Interviewer: The target is an AsnC family transcriptional regulator from a Paracoccaceae bacterium.

Target sequence: MSTCVFVQIRCKPGKTYAVAEEIALREIHSELYSTSGEWDLLLKLYIPKDRDIGHYINETLLDVPGIERSLTTLTFKAF

Starting minibinder: SLQTEAYAFDFLNNFAYYRNQMAAALKDLRRDYPGLSPAERKAIVHAMIMRELGKRYDLGVEEFREFASRVVSKALDKLLAEEAQ

A model of the two together, with the target as the first chain:
Amino acid sequence: MSTCVFVQIRCKPGKTYAVAEEIALREIHSELYSTSGEWDLLLKLYIPKDRDIGHYINETLLDVPGIERSLTTLTFKAF
Amino acid sequence: SLQTEAYAFDFLNNFAYYRNQMAAALKDLRRDYPGLSPAERKAIVHAMIMRELGKRYDLGVEEFREFASRVVSKALDKLLAEEAQ
């Protein structure tokens, strides 16, 4: 069983492609999009329910070079 | 370029499909052509995947082609390193 989580990522200037590439090479995402506005990337991923979500994201995603900020949005129910 | 960004994110969002094709092709070459070096297998599979990408994307968009070629090369390096374990 897994929890669906969305992460919005703000990348350092000029680093958006490098960040997206590394996310793909690590096979982190279920879906990955570039977005307009103050965030650069929108990431959908599934985290095993027996894992701490914050720890999982720190271990798998946030050490990717070029990430400036992130915002994690938990989901509770799909409609 | 605008076109390069659209292609790049579509490719990356579908990356698992291409990675699975790369893994299968490397396995088949190791089984069927055991005399090939890892570097030779990498070159063959890289060309195969770039041909597959050409079916979906216009590889005349040079910035995208260069980006995709680099990503495929890195993915193959990771797969080959896993084989060596």
């Amino acid at each position: 069983m897994s929890t669906c989580v969305f992460v919005q990522i703000r990348c350092k200037p000029g680093k958006t492609y490098a960040v997206a590439e590394e996310i793909a090479l690590r096979e982190i995402h279920s879906e990955l999009y570039s977005t307009s506005g103050e965030w650069d990337l929108l990431l959908k991923l599934y985290i095993p329910k027996d894992r701490d979500i914050g720890h999982y994201i720190n271990e798998t995603l946030l050490d990717v070079p070029g990430i400036e900020r992130s915002l994690t949005t938990l989901t509770f129910k799909a409609f | 370029s605008l076109q390069t960004e659209a292609y790049a994110f579509d490719f990356l969002n579908n990356f698992a499909y291409y990675r699975n094709q790369m893994a299968a092709a490397l396995k088949d070459l190791r089984r069927d052509y055991p005399g090939l070096s890892p570097a030779e297998r990498k070159a063959i599979v890289h060309a195969m995947i770039m041909r597959e990408l050409g079916k979906r994307y216009d590889l005349g968009v040079e910035e995208f082609r260069e980006f995709a070629s680099r990503v495929v090369s890195k993915a193959l390096d990771k797969l080959l390193a896993e084989e060596a374990q």

Designer: Every structure and binding effect here is computed, not measured.

Interviewer: The first trial is L12Y. A colleague thinks it binds more poorly than the starting design. Is that true?

Designer: No, predicted binding is far stronger, and it becomes the reference. On the binder's first helix, tyrosine keeps leucine's contacts with target A20 and A24 and its backbone hydrogen bond to H29, while also reaching E21. The larger ring probably covers more of the target's helix.

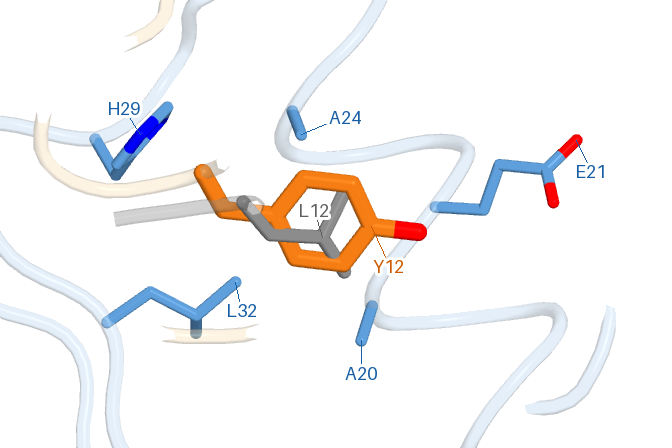
L12Y near target A20, E21, A24 and H29, with the old side chain gray, the new orange and target residues blue. Only one of the repeated predictions is pictured each time, with dashes for its possible hydrogen bonds; some don't hold up in repeat predictions, and the text doesn't count them.

Interviewer: Does the binder do better with A8V+Y12L+F15Y?

Designer: Yes, predicted binding improves, making this the reference. Valine reaches target Y17, which alanine did not, and binder F67 gains Y17 and E21. Y15 keeps phenylalanine's contacts with target A24, L25 and E27. Restoring leucine gives up position 12's contact with E21, so tyrosine is dispensable in this combination.

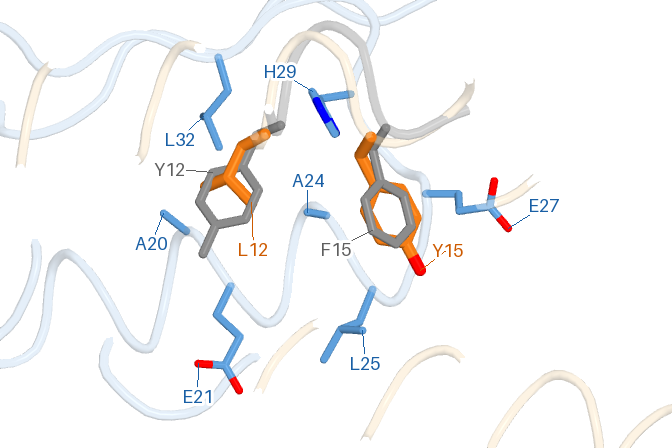
Y12L and F15Y near target A20, E21, A24, L25 and E27.

Interviewer: N13D+F67Y: good idea or bad?

Designer: Bad; predicted binding drops sharply, with no reliable placement on the target. Binder N13 was hydrogen-bonded to target L32's backbone, and aspartate lacks its amide donor. F67, on the binder's third helix, lay against target Y17 and E21, where a hydroxyl may not fit. Either swap could be responsible.

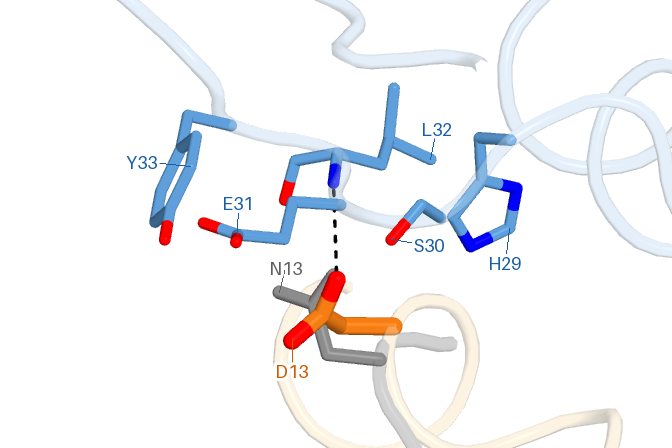
N13D near target E31, L32 and Y33.

Interviewer: Would N13Q+F67L outcompete the reference?

Designer: No, it is predicted to lose. Glutamine keeps the bond to target L32 and adds contact with E31, while leucine keeps Y17 but loses E21. The smaller side chain at 67 may cover too little, though the longer amide could also cost something.

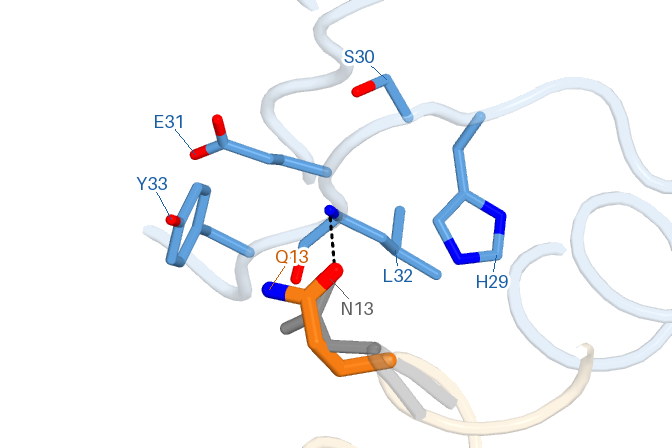
N13Q near target E31 and L32.

Interviewer: Sort F9Y+V71I+A75D: stronger, weaker or no change?

Designer: Much weaker in the prediction, with no dependable binding arrangement. Binder F9 was nestled among target Y17, A20, L32, Y33, S34 and L41, while V71 met E21 and A75 grazed L25. Adding polarity or bulk could disturb any of these spots.

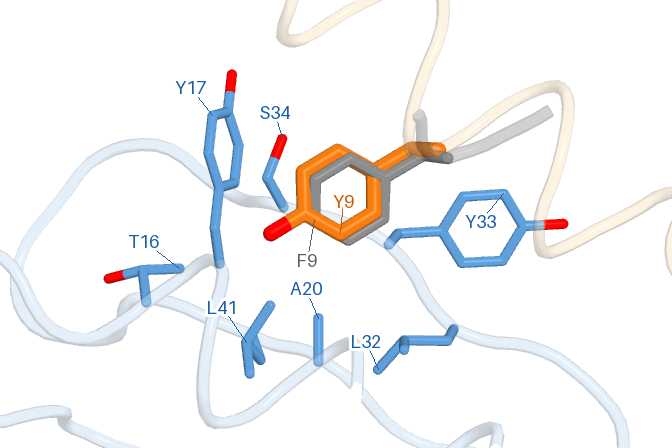
F9Y among target Y17, A20, L32, Y33, S34 and L41.

Interviewer: My colleague expects F9Y+K78E to bind more poorly. Do you agree?

Designer: Yes, the predicted loss is large. Tyrosine keeps phenylalanine's neighbors, but its hydroxyl may be unwelcome in that largely hydrophobic pocket. Glutamate loses binder K78's hydrogen bond to target L25's backbone, and brings negative charge toward an acidic surface.

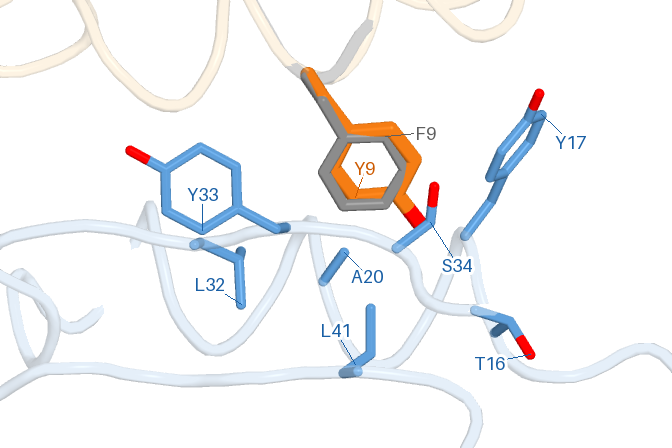
F9Y beside target Y17, A20, L32 and L41.

Interviewer: Is binding better with E5Q+A75N?

Designer: No, it is predicted to be far worse. Glutamine keeps binder E5's hydrogen bond to target S34 but loses contact with Y17. Asparagine, like alanine, only brushes target L25. These small changes hardly explain the drop, though asparagine is less comfortable in a helix.

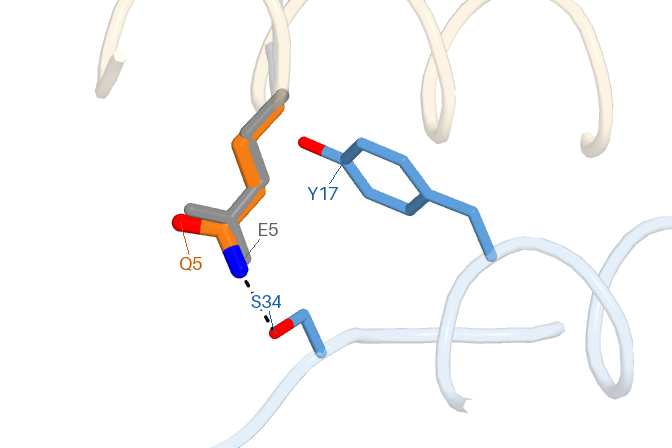
E5Q near target Y17 and S34.

Interviewer: F9S+R70A: good move or bad?

Designer: Bad; modelled affinity falls steeply. Serine hydrogen-bonds to target L32's backbone but vacates the pocket the ring filled. Alanine removes binder R70's salt bridge with target E21. Both losses plausibly matter.

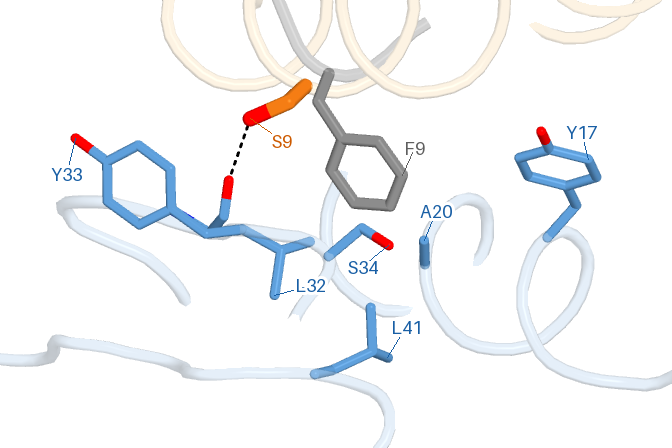
F9S among target Y17, A20, L32 and L41.

Interviewer: Could K74I beat the reference?

Designer: No, the prediction has it losing. Isoleucine still touches target L25 but cannot make lysine's salt bridge with E21. Binder F67 also loses target Y17, and binder K78 its backbone bond. This lone swap suggests that positive charge matters at 74.

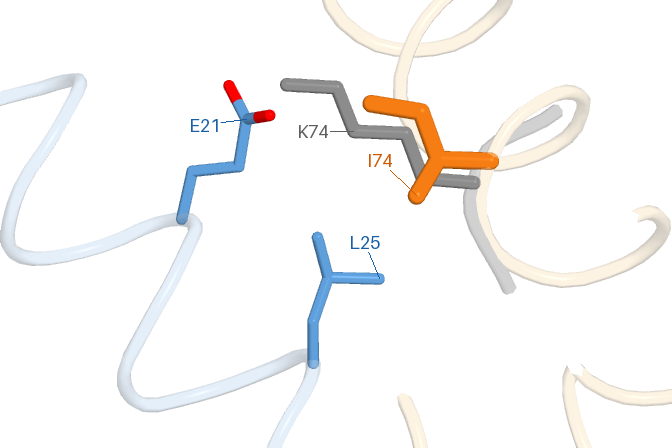
K74I near target E21 and L25.

Interviewer: Where does E5A+Y7D+Y15F belong: stronger, weaker or unchanged?

Designer: Weaker, as computed. Alanine gives up target S34 and only skims Y17. Phenylalanine keeps target A24 and L25 but loses E27. Binder position 7 has no lasting target contact either way, so any effect of aspartate is probably indirect.

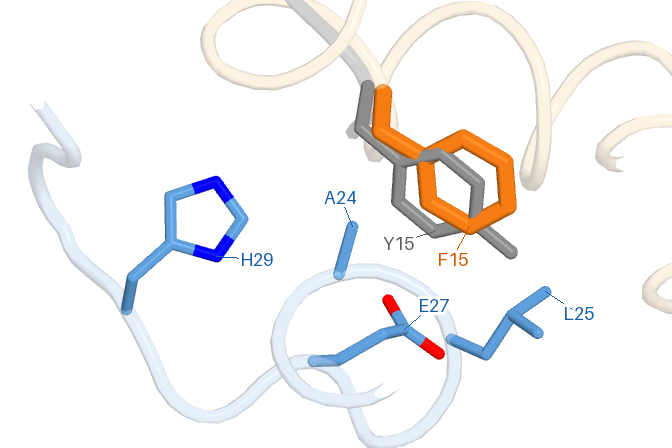
Y15F near target A24, L25 and E27.

Interviewer: Is my colleague right that F9Y+Y15F weakens binding?

Designer: Yes, greatly, by prediction. Binder position 9 loses target L32, and position 15 again loses E27. Every variant with F9Y has fared far worse, which casts suspicion on that hydroxyl, though the swap never appears alone.

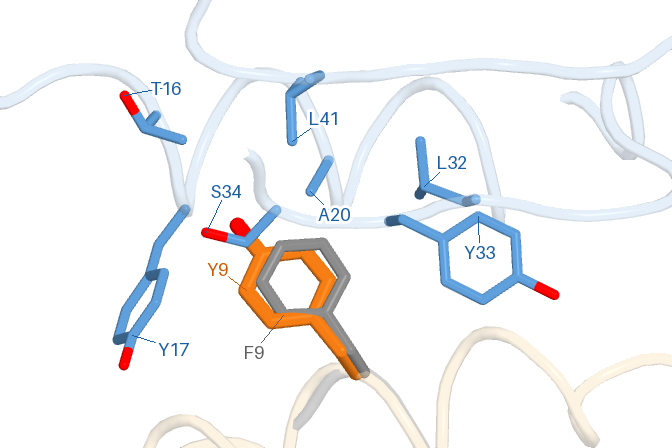
F9Y near target Y17, L32, Y33 and L41.

Interviewer: Does V71A+A75E improve binding?

Designer: No, it is predicted to be much worse, and the binder's placement is uncertain. Alanine shrinks the side chain that rested against target E21. Glutamate puts negative charge by target L25, where nearby acidic residues may repel it.

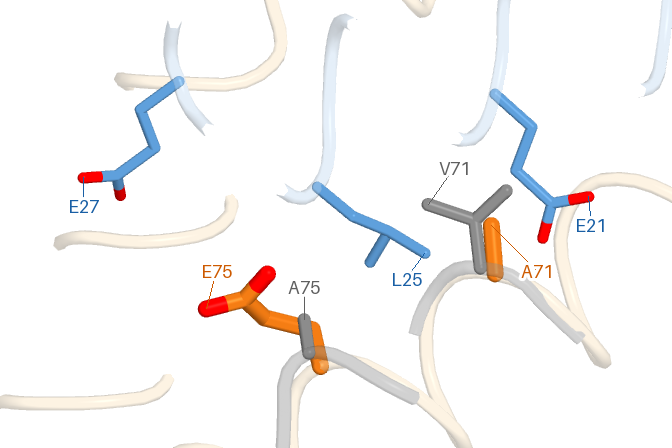
V71A and A75E near target E21, L25 and E27.

Interviewer: R19P+F67Y: good idea or bad?

Designer: Bad; predicted binding falls heavily, and no trustworthy complex emerges. Proline removes binder R19's salt bridge with target E27 and probably distorts the first helix. F67Y again alters the ring beside target Y17 and E21, but its share of the damage is unclear.

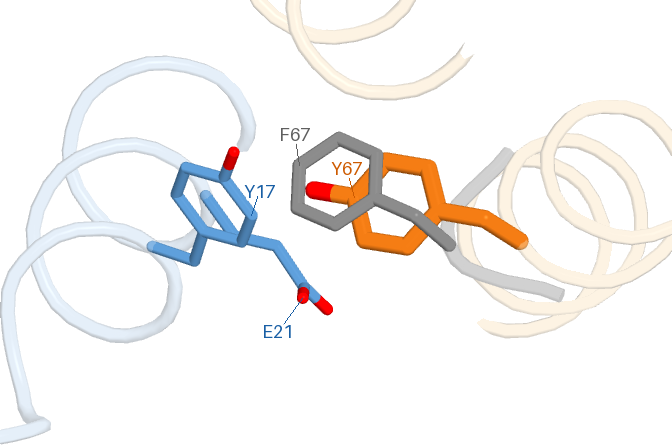
F67Y near target Y17 and E21.

Interviewer: Would K78R outcompete the reference?

Designer: Probably not; they are predicted to be evenly matched, so the reference stays. Arginine trades lysine's bond to target L25's backbone for a salt bridge with E22 and packing against L25. Either positive side chain seems acceptable.

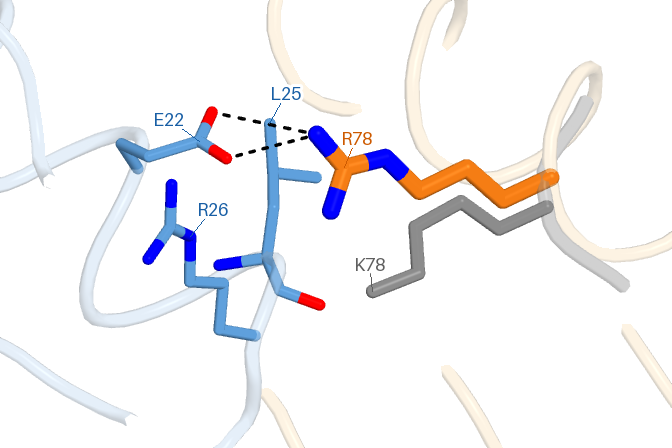
K78R near target E22, L25 and R26.

Interviewer: Sort E5A+A6L: stronger, weaker or no change?

Designer: No real predicted change, and the reference stands. Alanine loses target S34, but its backbone hydrogen-bonds to Y17, which binder T4 now touches too. Binder position 6 stays off the interface. Glutamate at 5 looks dispensable.

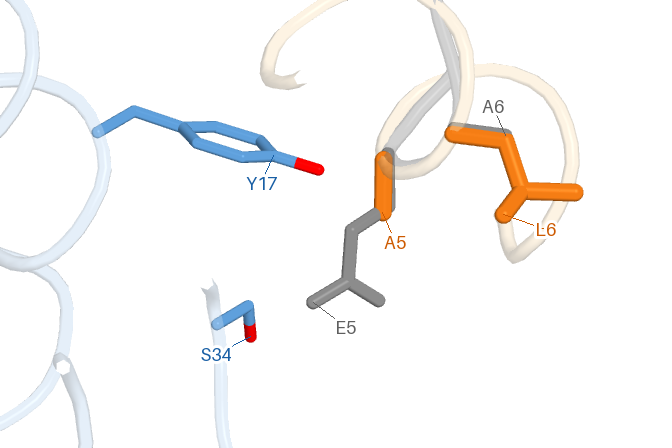
E5A and A6L, with target Y17 and S34.

Interviewer: My colleague thinks A75F binds more poorly. Your opinion?

Designer: The prediction agrees. Where alanine only grazed target L25, phenylalanine presses against A24 and L25. But binder L12 loses A24, and binder Y15 loses both while gaining target H29. The ring apparently displaces useful neighbors.

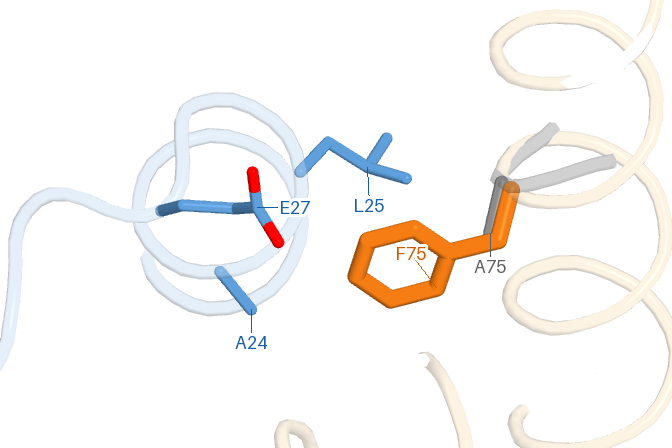
A75F near target A24, L25 and E27.

Interviewer: Does the binder do better with R19Q+R70S?

Designer: No, worse in the model. Glutamine still touches target E27 and serine just reaches E21, but neither keeps arginine's salt bridge. Binder L12 and Y15 also lose target A24 and E27, respectively. Neutral polar groups seem poor substitutes for these charges.

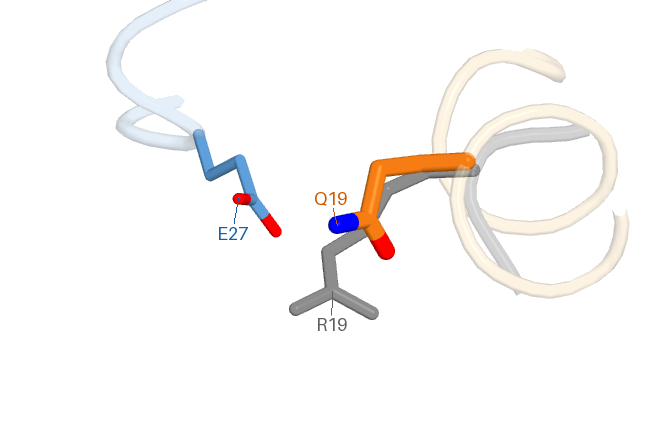
R19Q beside target E27.

Interviewer: Y15I+K74Y: good move or bad?

Designer: Bad; predicted affinity drops a long way. Isoleucine keeps target A24 and L25 but misses E27. Tyrosine at 74 keeps L25 but forfeits the salt bridge with E21, and binder K78 loses its backbone bond, much as with K74I.

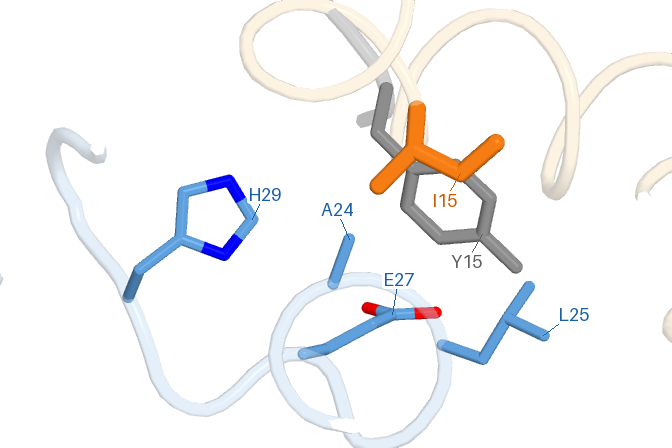
Y15I near target A24, L25 and E27.

Interviewer: Would E5A+A16R outcompete the reference?

Designer: Yes, it is predicted to, and it becomes the reference. Binder A16 had no lasting contact, whereas arginine forms a salt bridge with target E27 and hydrogen-bonds to the loop backbone at E27 and H29. A5 again trades target S34 for a backbone bond to Y17. Since E5A+A6L changed little, arginine probably supplies the gain.

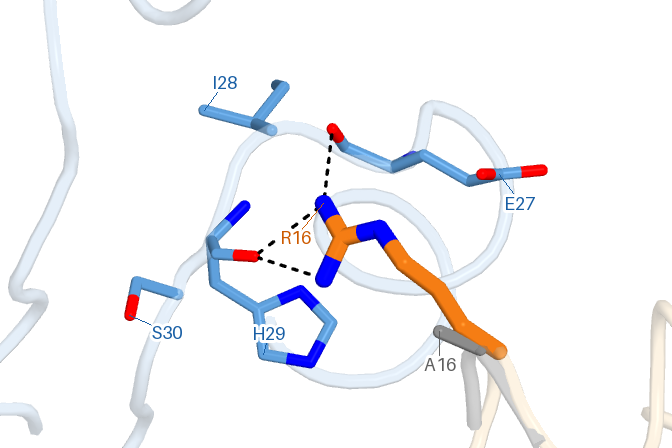
A16R near target E27, I28, H29 and S30.

Interviewer: Which design is best overall?

Designer: That one, carrying E5A+A8V+F15Y+A16R relative to the start. It is predicted to bind far better than the starting design, with a confidently modelled interface.

Final sequence: SLQTAAYVFDFLNNYRYYRNQMAAALKDLRRDYPGLSPAERKAIVHAMIMRELGKRYDLGVEEFREFASRVVSKALDKLLAEEAQ

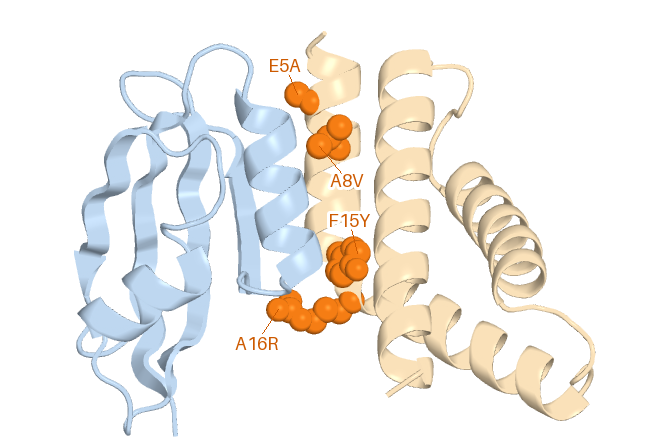
The final complex, target pale blue and binder pale orange, with side chains that differ from the start as orange spheres.

Interviewer: What does this target want from a binder?

Designer: The predictions favor a hydrophobic center bordered by positive charge. Binder F9 fills the pocket around target Y17, A20, L32 and L41, with V8 and F67 also against Y17 and V71 against E21. Binder L12 and Y15 cover the target's helix from A20 to L25, while N13 offers an amide to L32's backbone. Around them, binder R16 and R19 pair with target E27, and binder R70 and K74 with target E21. Lysine or arginine suits position 78.

They disfavor removing those charges, adding acidic residues near that surface, putting proline in the first helix, or enlarging A75. Tyrosine at 9 or 67 and serine at 9 also look risky, though that evidence comes only from combined swaps.